# Designing a Minibinder Against a DUF4878 Domain-Containing Protein from Saccharibacillus

The target is a DUF4878 domain-containing protein from Saccharibacillus, and the binder is an 89-residue minibinder.

Target sequence: MPKKIQVTFIALCTVMTLAACADRPEAAAPPATSSAAPAASAAPQPEQTAAPAMTTGVEIDWEDIDSPLWEEDMRGPLEAALHAIVDKDAKALNGALSPDAAGIFEYMLENDYKFEEIDDVHAEAGRVLVPVGSELALNGETPREVEVTFYFEQDGAGIWRIVSID

Starting binder sequence: ELKELLRRILKAYLRRQPGGRVIIRAAIRLVEEYPDITEEELRQAVAFADAVAEEIAEADPDVDFDSSEFKDEFRRLMRAYLERLRRRR

In silico complex, binder last:
Amino acid sequence: MPKKIQVTFIALCTVMTLAACADRPEAAAPPATSSAAPAASAAPQPEQTAAPAMTTGVEIDWEDIDSPLWEEDMRGPLEAALHAIVDKDAKALNGALSPDAAGIFEYMLENDYKFEEIDDVHAEAGRVLVPVGSELALNGETPREVEVTFYFEQDGAGIWRIVSID
Amino acid sequence: ELKELLRRILKAYLRRQPGGRVIIRAAIRLVEEYPDITEEELRQAVAFADAVAEEIAEADPDVDFDSSEFKDEFRRLMRAYLERLRRRR
Repeated sequence: MPKKIQVTFIALCTVMTLAACADRPEAAAPPATSSAAPAASAAPQPEQTAAPAMTTGVEIDWEDIDSPLWEEDMRGPLEAALHAIVDKDAKALNGALSPDAAGIFEYMLENDYKFEEIDDVHAEAGRVLVPVGSELALNGETPREVEVTFYFEQDGAGIWRIVSID
Repeated sequence: ELKELLRRILKAYLRRQPGGRVIIRAAIRLVEEYPDITEEELRQAVAFADAVAEEIAEADPDVDFDSSEFKDEFRRLMRAYLERLRRRR
């Protein structure tokens, strides 16, 4: 199956040359968005049973992590962050993160998550990356599978801290 | 302060459709990868991210902004944009 994302990004490289100009003289094309699908039914509808919301939670098998980069003292901060996101608890989330990361990731609390598995733990640029296989629901939409990666660094005392989430 | 600017950007784009999360993630990554990024550079990069995300959504309504592949390619694009901005000085 062709990778539409690659084709789109190649076309945007050409636009990037123009958009990188700091003195762009022309206004962007006006956004005239009108996405009105006509309402299909005029008849009264019976009361609909609400589709079940995505079940949220932290459903990770912590004993099933098989990586030489995973250390047991990383679990506490990760588990606390995951529960804080599920519970939409900004104070708990910020408390689970390094001080420099606090206050940056609260935007995640607008969505519903179910965290299901630790994927391939790996290293990048002096960090240990812990990808968490998850389900995400946006504004009550059908859940989709996503991977949320937690970035760990050791602080000056050798303690593992979450420094970023992606 | 750069962290405070980042927080204002996050708040401004929190509910933006179709790709507010794309813009937020891009801003966070740039601040992390370029600790010397200036406020003007970040504002320009965010504006670029916003325009690009809108064009991608229009060109491919089925795009998955949350896939790992998209995240990686968008991050590469944003790095290239910032490096090009710096060379134009």

Every structure and every outcome described here was computed; none was measured in a laboratory.

## The start of helix 4 and the loop after helix 1

Trial 1 made the swap Lys71Thr in the binder. Lys71 sits near the start of helix 4, where its side chain hydrogen-bonded to the backbone of the target's Glu147. The swap was computed to be unfavorable, so the starting design remained the running best. No reliable placement emerged for Thr71, so its new contacts are unknown. A likely reason is that threonine is shorter than lysine and uncharged, and so poorly suited to replace that reach toward Glu147.

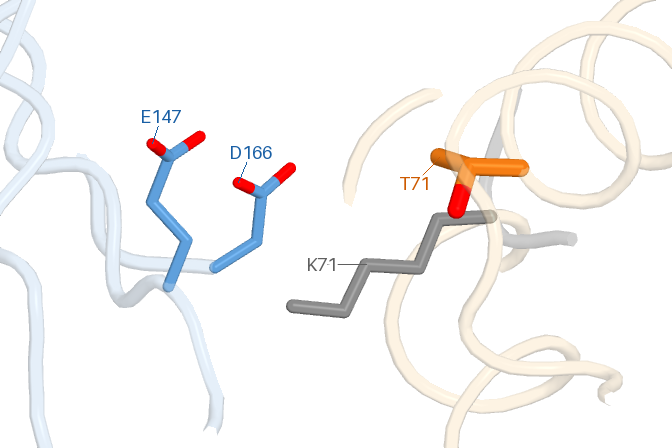
Close-up of the binder swap Lys71Thr near target residues Glu147 and Asp166, with the old side chain in gray, the new one in orange and the target in blue. Dashes in these pictures mark polar contacts in a single prediction; the description keeps to bonds found in a majority of the models.

Trial 2 tested Arg15Tyr in the loop after helix 1. The binder's Arg15 formed a salt bridge with the target's Glu110. With tyrosine there, the design was expected to be a weaker binder, and the swap was dropped. The prediction gave no dependable position for Tyr15. A bulky, rigid ring may simply be harder to accommodate beside Glu110 than a long, flexible side chain.

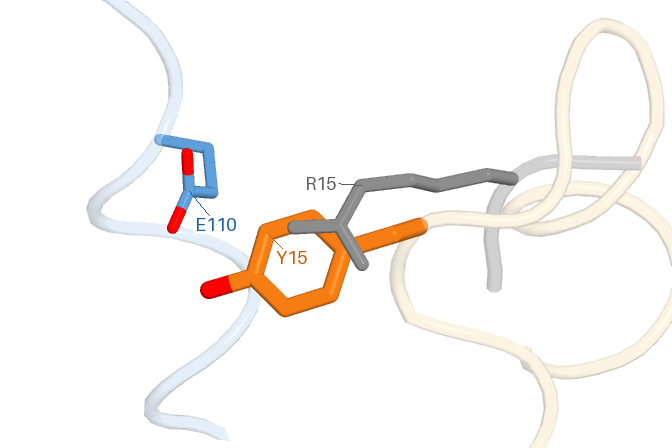
Close-up of the binder swap Arg15Tyr near target residue Glu110.

## Helices 1, 2 and 4 in combination

Trial 3 combined Arg29Glu + Glu69Met + Lys71Leu. On helix 2, the binder's Arg29 hydrogen-bonded to the target's Tyr151. On helix 4, Glu69 had no steady partner, while Lys71 held the backbone of Glu147. Predicted affinity decreased by a large margin, and the running best was unchanged. None of the three new side chains could be placed with confidence. Leucine cannot make lysine's side-chain hydrogen bond, which may have contributed, but the trial does not separate the three swaps.

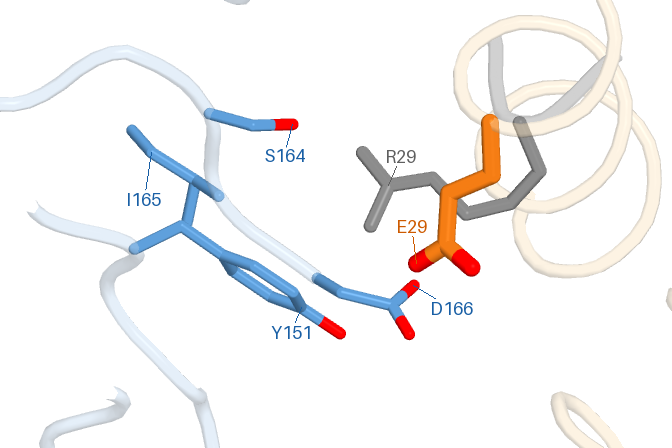
Close-up of the binder swap Arg29Glu, with the variant laid onto the earlier design's pose, near target residues Tyr151, Ser164, Ile165 and Asp166.

Trial 4 combined Arg7Phe + Ile24Leu + Glu73Gln. The binder's Arg7, on helix 1, had only slight contact with the target's Ala102 and Gly103. Ile24, on helix 2, packed against Tyr107, and Glu73, on helix 4, lay against Phe9. The combination was computed to be unfavorable and was not kept. The new contacts were left unresolved, and nothing in the old ones shows which swap was responsible.

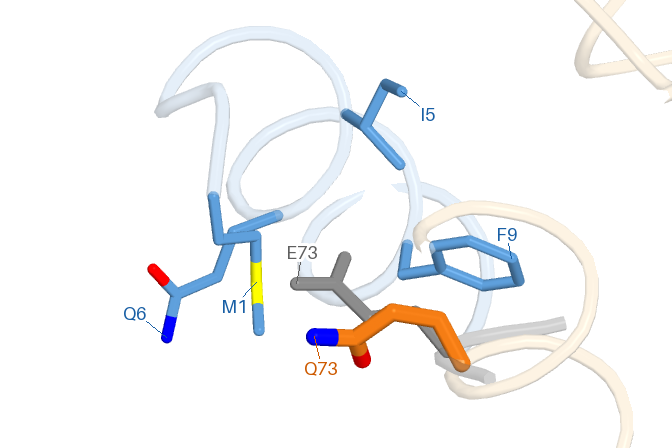
Close-up of the binder swap Glu73Gln near target residues Met1, Ile5, Gln6 and Phe9.

## The end of helix 1

Trial 5 made a single swap, Leu14Arg. Leu14 lay near the end of the binder's helix 1, packed against the target's Tyr107 and Glu110. The variant was expected to be a stronger binder, and it became the new running best. Arg14 kept the packing on Tyr107 and added a salt bridge with Glu110, although the binder's Arg88 lost its contact with the target's Cys21 at the far end of helix 4. The probable gain is one of charge: leucine could only lie beside the acidic Glu110, whereas arginine can pair with it.

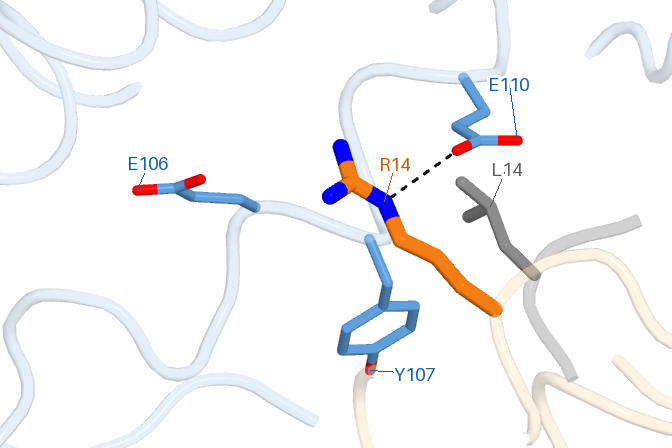
Close-up of the binder swap Leu14Arg near target residues Glu106, Tyr107 and Glu110.

## Along helix 4

Trial 6 tried Arg84Glu, late in helix 4, at a binder position with no steady contact to the target. Predicted affinity was essentially unchanged, and the running best stayed in place. Glu84 also found no partner. Small shifts appeared elsewhere: the binder's Arg29 reached the target's Ser164 and Asp166, Glu73 touched Met1, and Asp60 left Lys4. A side chain that meets nothing on the target would be expected to matter little, even when its charge is reversed.

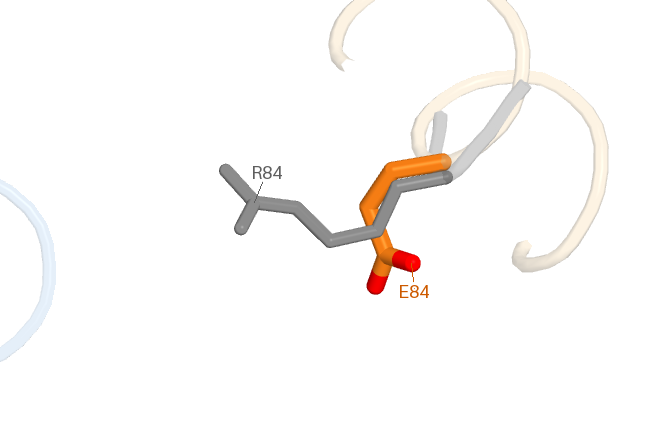
Close-up of the binder swap Arg84Glu, with no target residue close enough to be drawn.

Trial 7 tested Ser68Asn, at the start of the same helix, where the binder's serine only grazed the target's Glu147. The swap was computed to be neutral and was not carried forward. Asn68 did gain a hydrogen bond to Glu147. Asparagine is larger than serine and still polar, which may explain the new contact, but by itself that contact brought no clear predicted benefit.

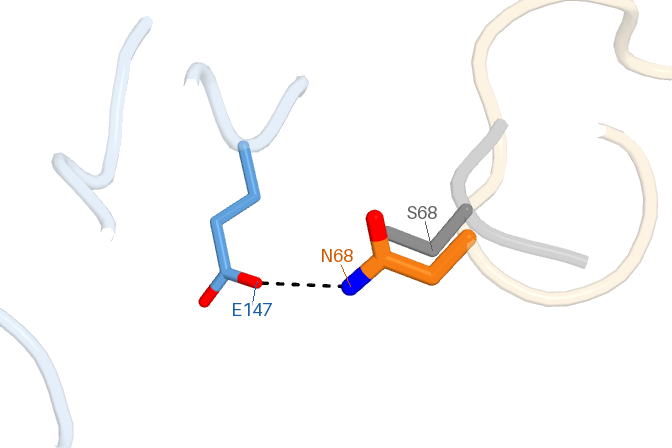
Close-up of the binder swap Ser68Asn near target residue Glu147.

Trial 8 replaced a charged residue in the middle of helix 4: Arg75Leu. In the running best, the binder's Arg75 formed a salt bridge with the target's Glu124. The variant was expected to be a much weaker binder, and Arg75 was retained. Leu75 had no trustworthy placement. Leucine has no charge to offer Glu124, so losing that pairing is a reasonable, though unproven, explanation.

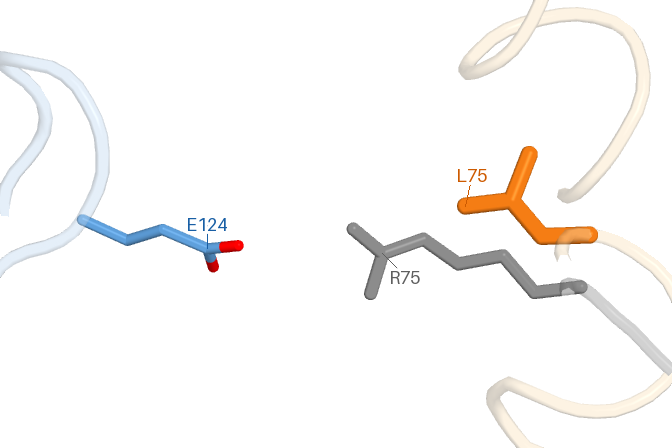
Close-up of the binder swap Arg75Leu, with the variant laid onto the earlier design's pose, near target residue Glu124.

## Around the target's Ile104 and Phe105

Trial 9 combined Leu10Ala + Ile28Thr + Ser68Asn. The binder's Leu10, on helix 1, packed on the target's Ile104. Ile28, on helix 2, covered Ile104 and Phe105, and Ser68 again sat at the edge of Glu147. Predicted affinity increased by a large margin, and all three swaps entered the running best.

Ala10 still touched Ile104, Thr28 kept Phe105 but not Ile104, and Asn68 hydrogen-bonded to Glu147. Elsewhere, the side chain of the binder's Arg7 now hydrogen-bonded to the backbone of Pro99 and Asp100, and that of Arg14 to the backbone of Glu106. The smaller side chains at positions 10 and 28 may have let the helices settle closer to these groups. Ser68Asn had been neutral alone in the previous background, but the shares of the other two swaps were not isolated.

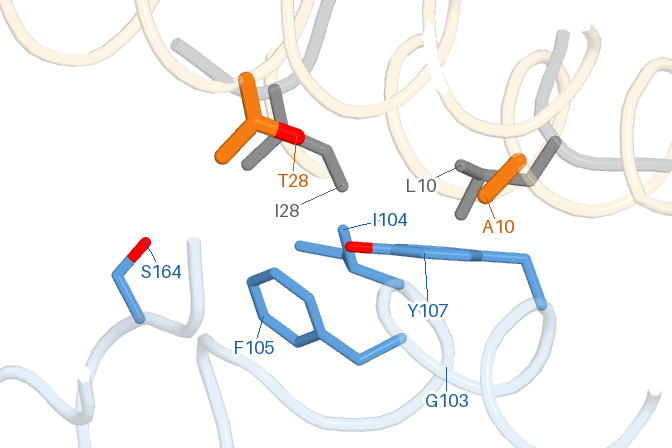
Close-up of the binder swaps Ile28Thr and Leu10Ala near target residues Gly103, Ile104, Phe105, Tyr107 and Ser164.

## Helix 2 at Arg127, and helix 3

Trial 10 reversed a charge on helix 2 with Glu32Arg. The binder's Glu32 formed a salt bridge with the target's Arg127 and a hydrogen bond to Ser164. The swap was computed to be unfavorable, and Glu32 stayed. Arg32 kept the bond to Ser164 and gained a salt bridge with Asp166, but it now lay close to Arg127, while the binder's Arg29 lost its packing on Tyr151. Repulsion between two positive charges probably outweighed the new pairing.

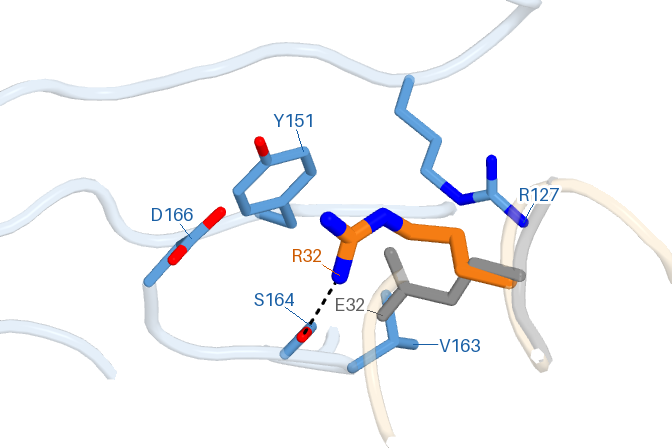
Close-up of the binder swap Glu32Arg near target residues Arg127, Tyr151, Val163, Ser164 and Asp166.

Trial 11 altered helix 3 with Asp50Trp + Glu55Ile + Ile56Val. The binder's Asp50 had no steady contact, Glu55 packed on the target's Leu12, and Ile56 covered Thr8, Phe9 and Leu12. The triple variant was expected to be a far weaker binder and was set aside. No new contacts could be assigned with confidence. Valine offers slightly less greasy surface than isoleucine, but that alone hardly accounts for so large a predicted drop, and the cause remains open.

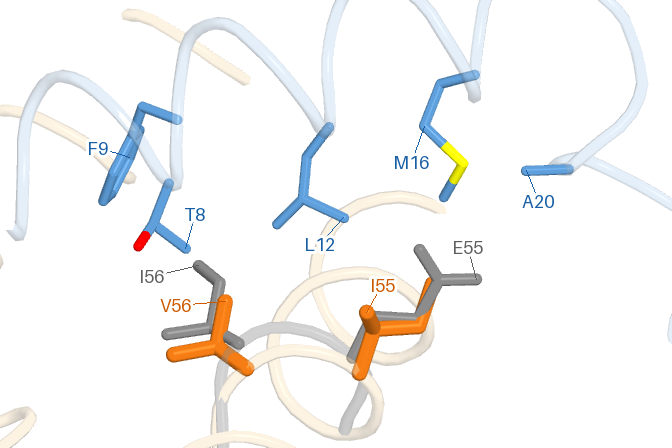
Close-up of the binder swaps Ile56Val and Glu55Ile, with the variant laid onto the earlier design's pose, near target residues Thr8, Phe9, Leu12, Met16 and Ala20.

## The first loop again, with helices 2 and 4

Trial 12 combined Arg15Trp + Thr28Phe + Phe70Val. The binder's Arg15 packed on and paired with the target's Glu110, Thr28 lay on Phe105, and Phe70, on helix 4, packed on Phe9. Predicted affinity decreased sharply, and the running best was kept. The new side chains had no dependable positions. Bulk was added at two sites and an aromatic ring lost at the third; any of these changes could have contributed.

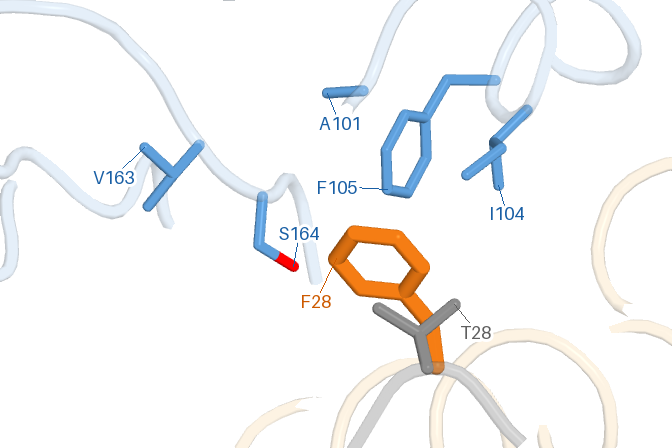
Close-up of the binder swap Thr28Phe near target residues Ala101, Ile104, Phe105, Val163 and Ser164.

Trial 13 returned to the loop with Arg15Met alone, replacing the same arginine beside the target's Glu110. The outcome was computed to be about even, so Arg15 remained. Met15 still packed on Glu110 but gave up the salt bridge, and the binder's Ile56 lost its contact with Thr8. Methionine is long and flexible like arginine, which may be why the lost charge cost so little here.

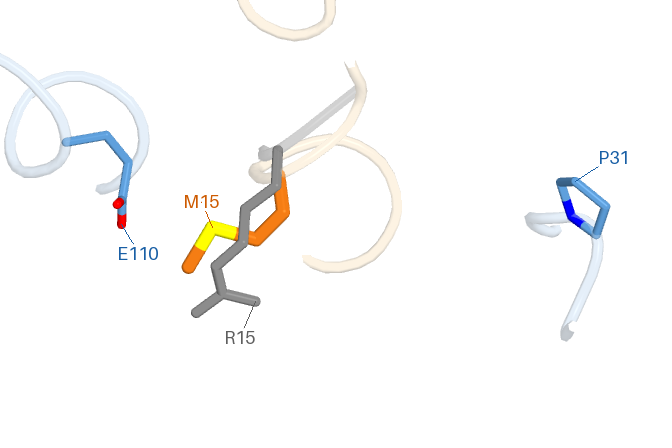
Close-up of the binder swap Arg15Met near target residues Pro31 and Glu110.

## Helix 1 facing residues 99 to 104

Trial 14 combined Ala10Leu + Phe65Pro + Leu77Gln, restoring the original leucine at position 10. The binder's Ala10 packed on the target's Ile104, Phe65 had slight contact with Arg144 from its loop, and Leu77, on helix 4, packed on Phe9. The combination was expected to be a much weaker binder and was rejected. Its new contacts were not resolved. Polar glutamine is a poor match for Phe9, which may be part of the answer, but no single swap can be blamed.

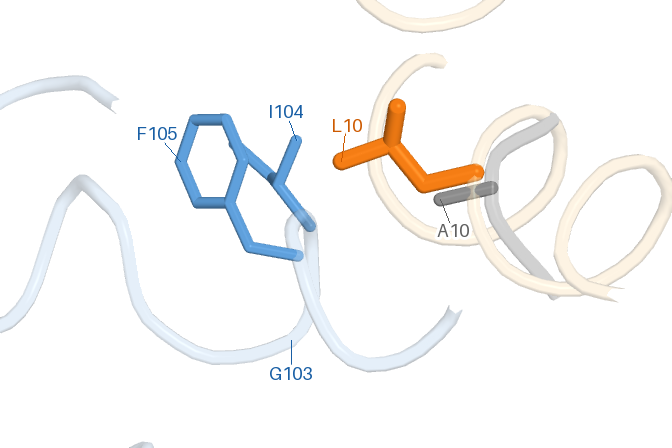
Close-up of the binder swap Ala10Leu, with the variant laid onto the earlier design's pose, near target residues Gly103, Ile104 and Phe105.

Trial 15 tested Arg7Glu. The side chain of the binder's Arg7 hydrogen-bonded to the backbone of the target's Pro99, Asp100 and Ala102. Predicted affinity held steady, and the swap was not adopted. Glu7 made only loose contact with Ala102, Gly103 and Ile104, while the binder's Lys3 picked up a hydrogen bond to the backbone of Pro99. That replacement contact may have offset part of the loss.

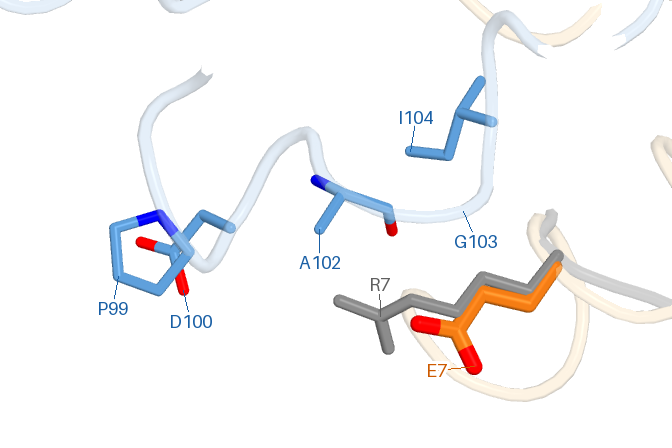
Close-up of the binder swap Arg7Glu near target residues Pro99, Asp100, Ala102, Gly103 and Ile104.

## Helix 3 facing Leu12

Trial 16 made the swap Glu55Val on helix 3, where the binder's Glu55 packed on the target's Leu12. It was computed to be neither favorable nor unfavorable, and Glu55 stayed. Val55 also packed on Leu12, while the binder's Ile56 lost its contact with Thr8. Both side chains can lie against leucine, so the similar result is unsurprising.

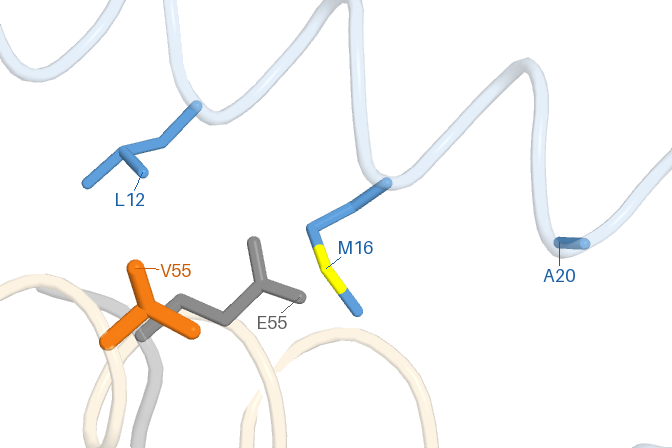
Close-up of the binder swap Glu55Val near target residues Leu12, Met16 and Ala20.

The best design overall was the one from trial 9, carrying Leu10Ala, Leu14Arg, Ile28Thr and Ser68Asn. It was expected to be a far stronger binder than the starting design.

Final binder sequence: ELKELLRRIAKAYRRRQPGGRVIIRAATRLVEEYPDITEEELRQAVAFADAVAEEIAEADPDVDFDSNEFKDEFRRLMRAYLERLRRRR

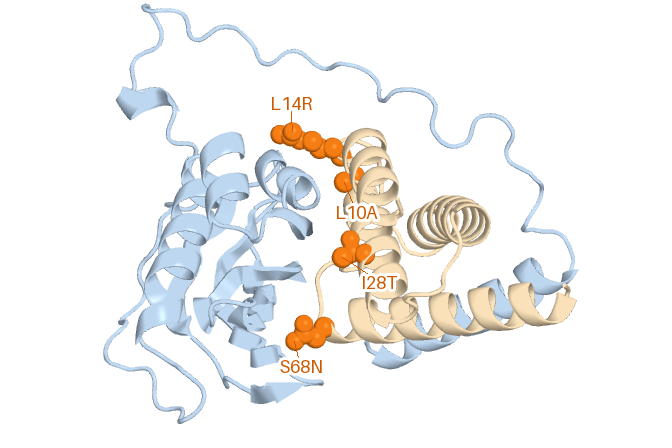
The whole final complex, with the target in pale blue, the binder in pale orange and the side chains that differ from the start as orange spheres.

## What this target wants from a binder

The predictions favor charge matched to the target's own. Position 14 is the clearest case: arginine beside the target's Glu110 was favored over leucine. Acidic Glu32 suits Arg127, and reversing its charge was unfavorable. Arg75 also appears worth keeping for its acidic partners, Glu124 in an earlier model and Asp166 in the final one. At position 71, lysine's side-chain hydrogen bond to the target's backbone is favored; threonine alone was worse, and leucine failed within a combination.

Near Ile104 and Phe105, the favored design has small residues, Ala10 and Thr28, though their separate effects are unknown. On the greasy face around the target's Phe9 and Leu12, the final model uses Ile56, Phe70, Phe74 and Leu77. Keeping these is prudent, although changes to three of them were tested only in combinations.

Some positions look tolerant. Position 15 accepted methionine but not tyrosine, so a flexible side chain seems safer than a ring. Positions 7 and 55 each accepted a single swap with little predicted change, as did position 84, which faces no target residue. The main things to avoid are placing positive charge beside Arg127, removing the charged partners at positions 71 and 75, and making several changes at once across packed contacts.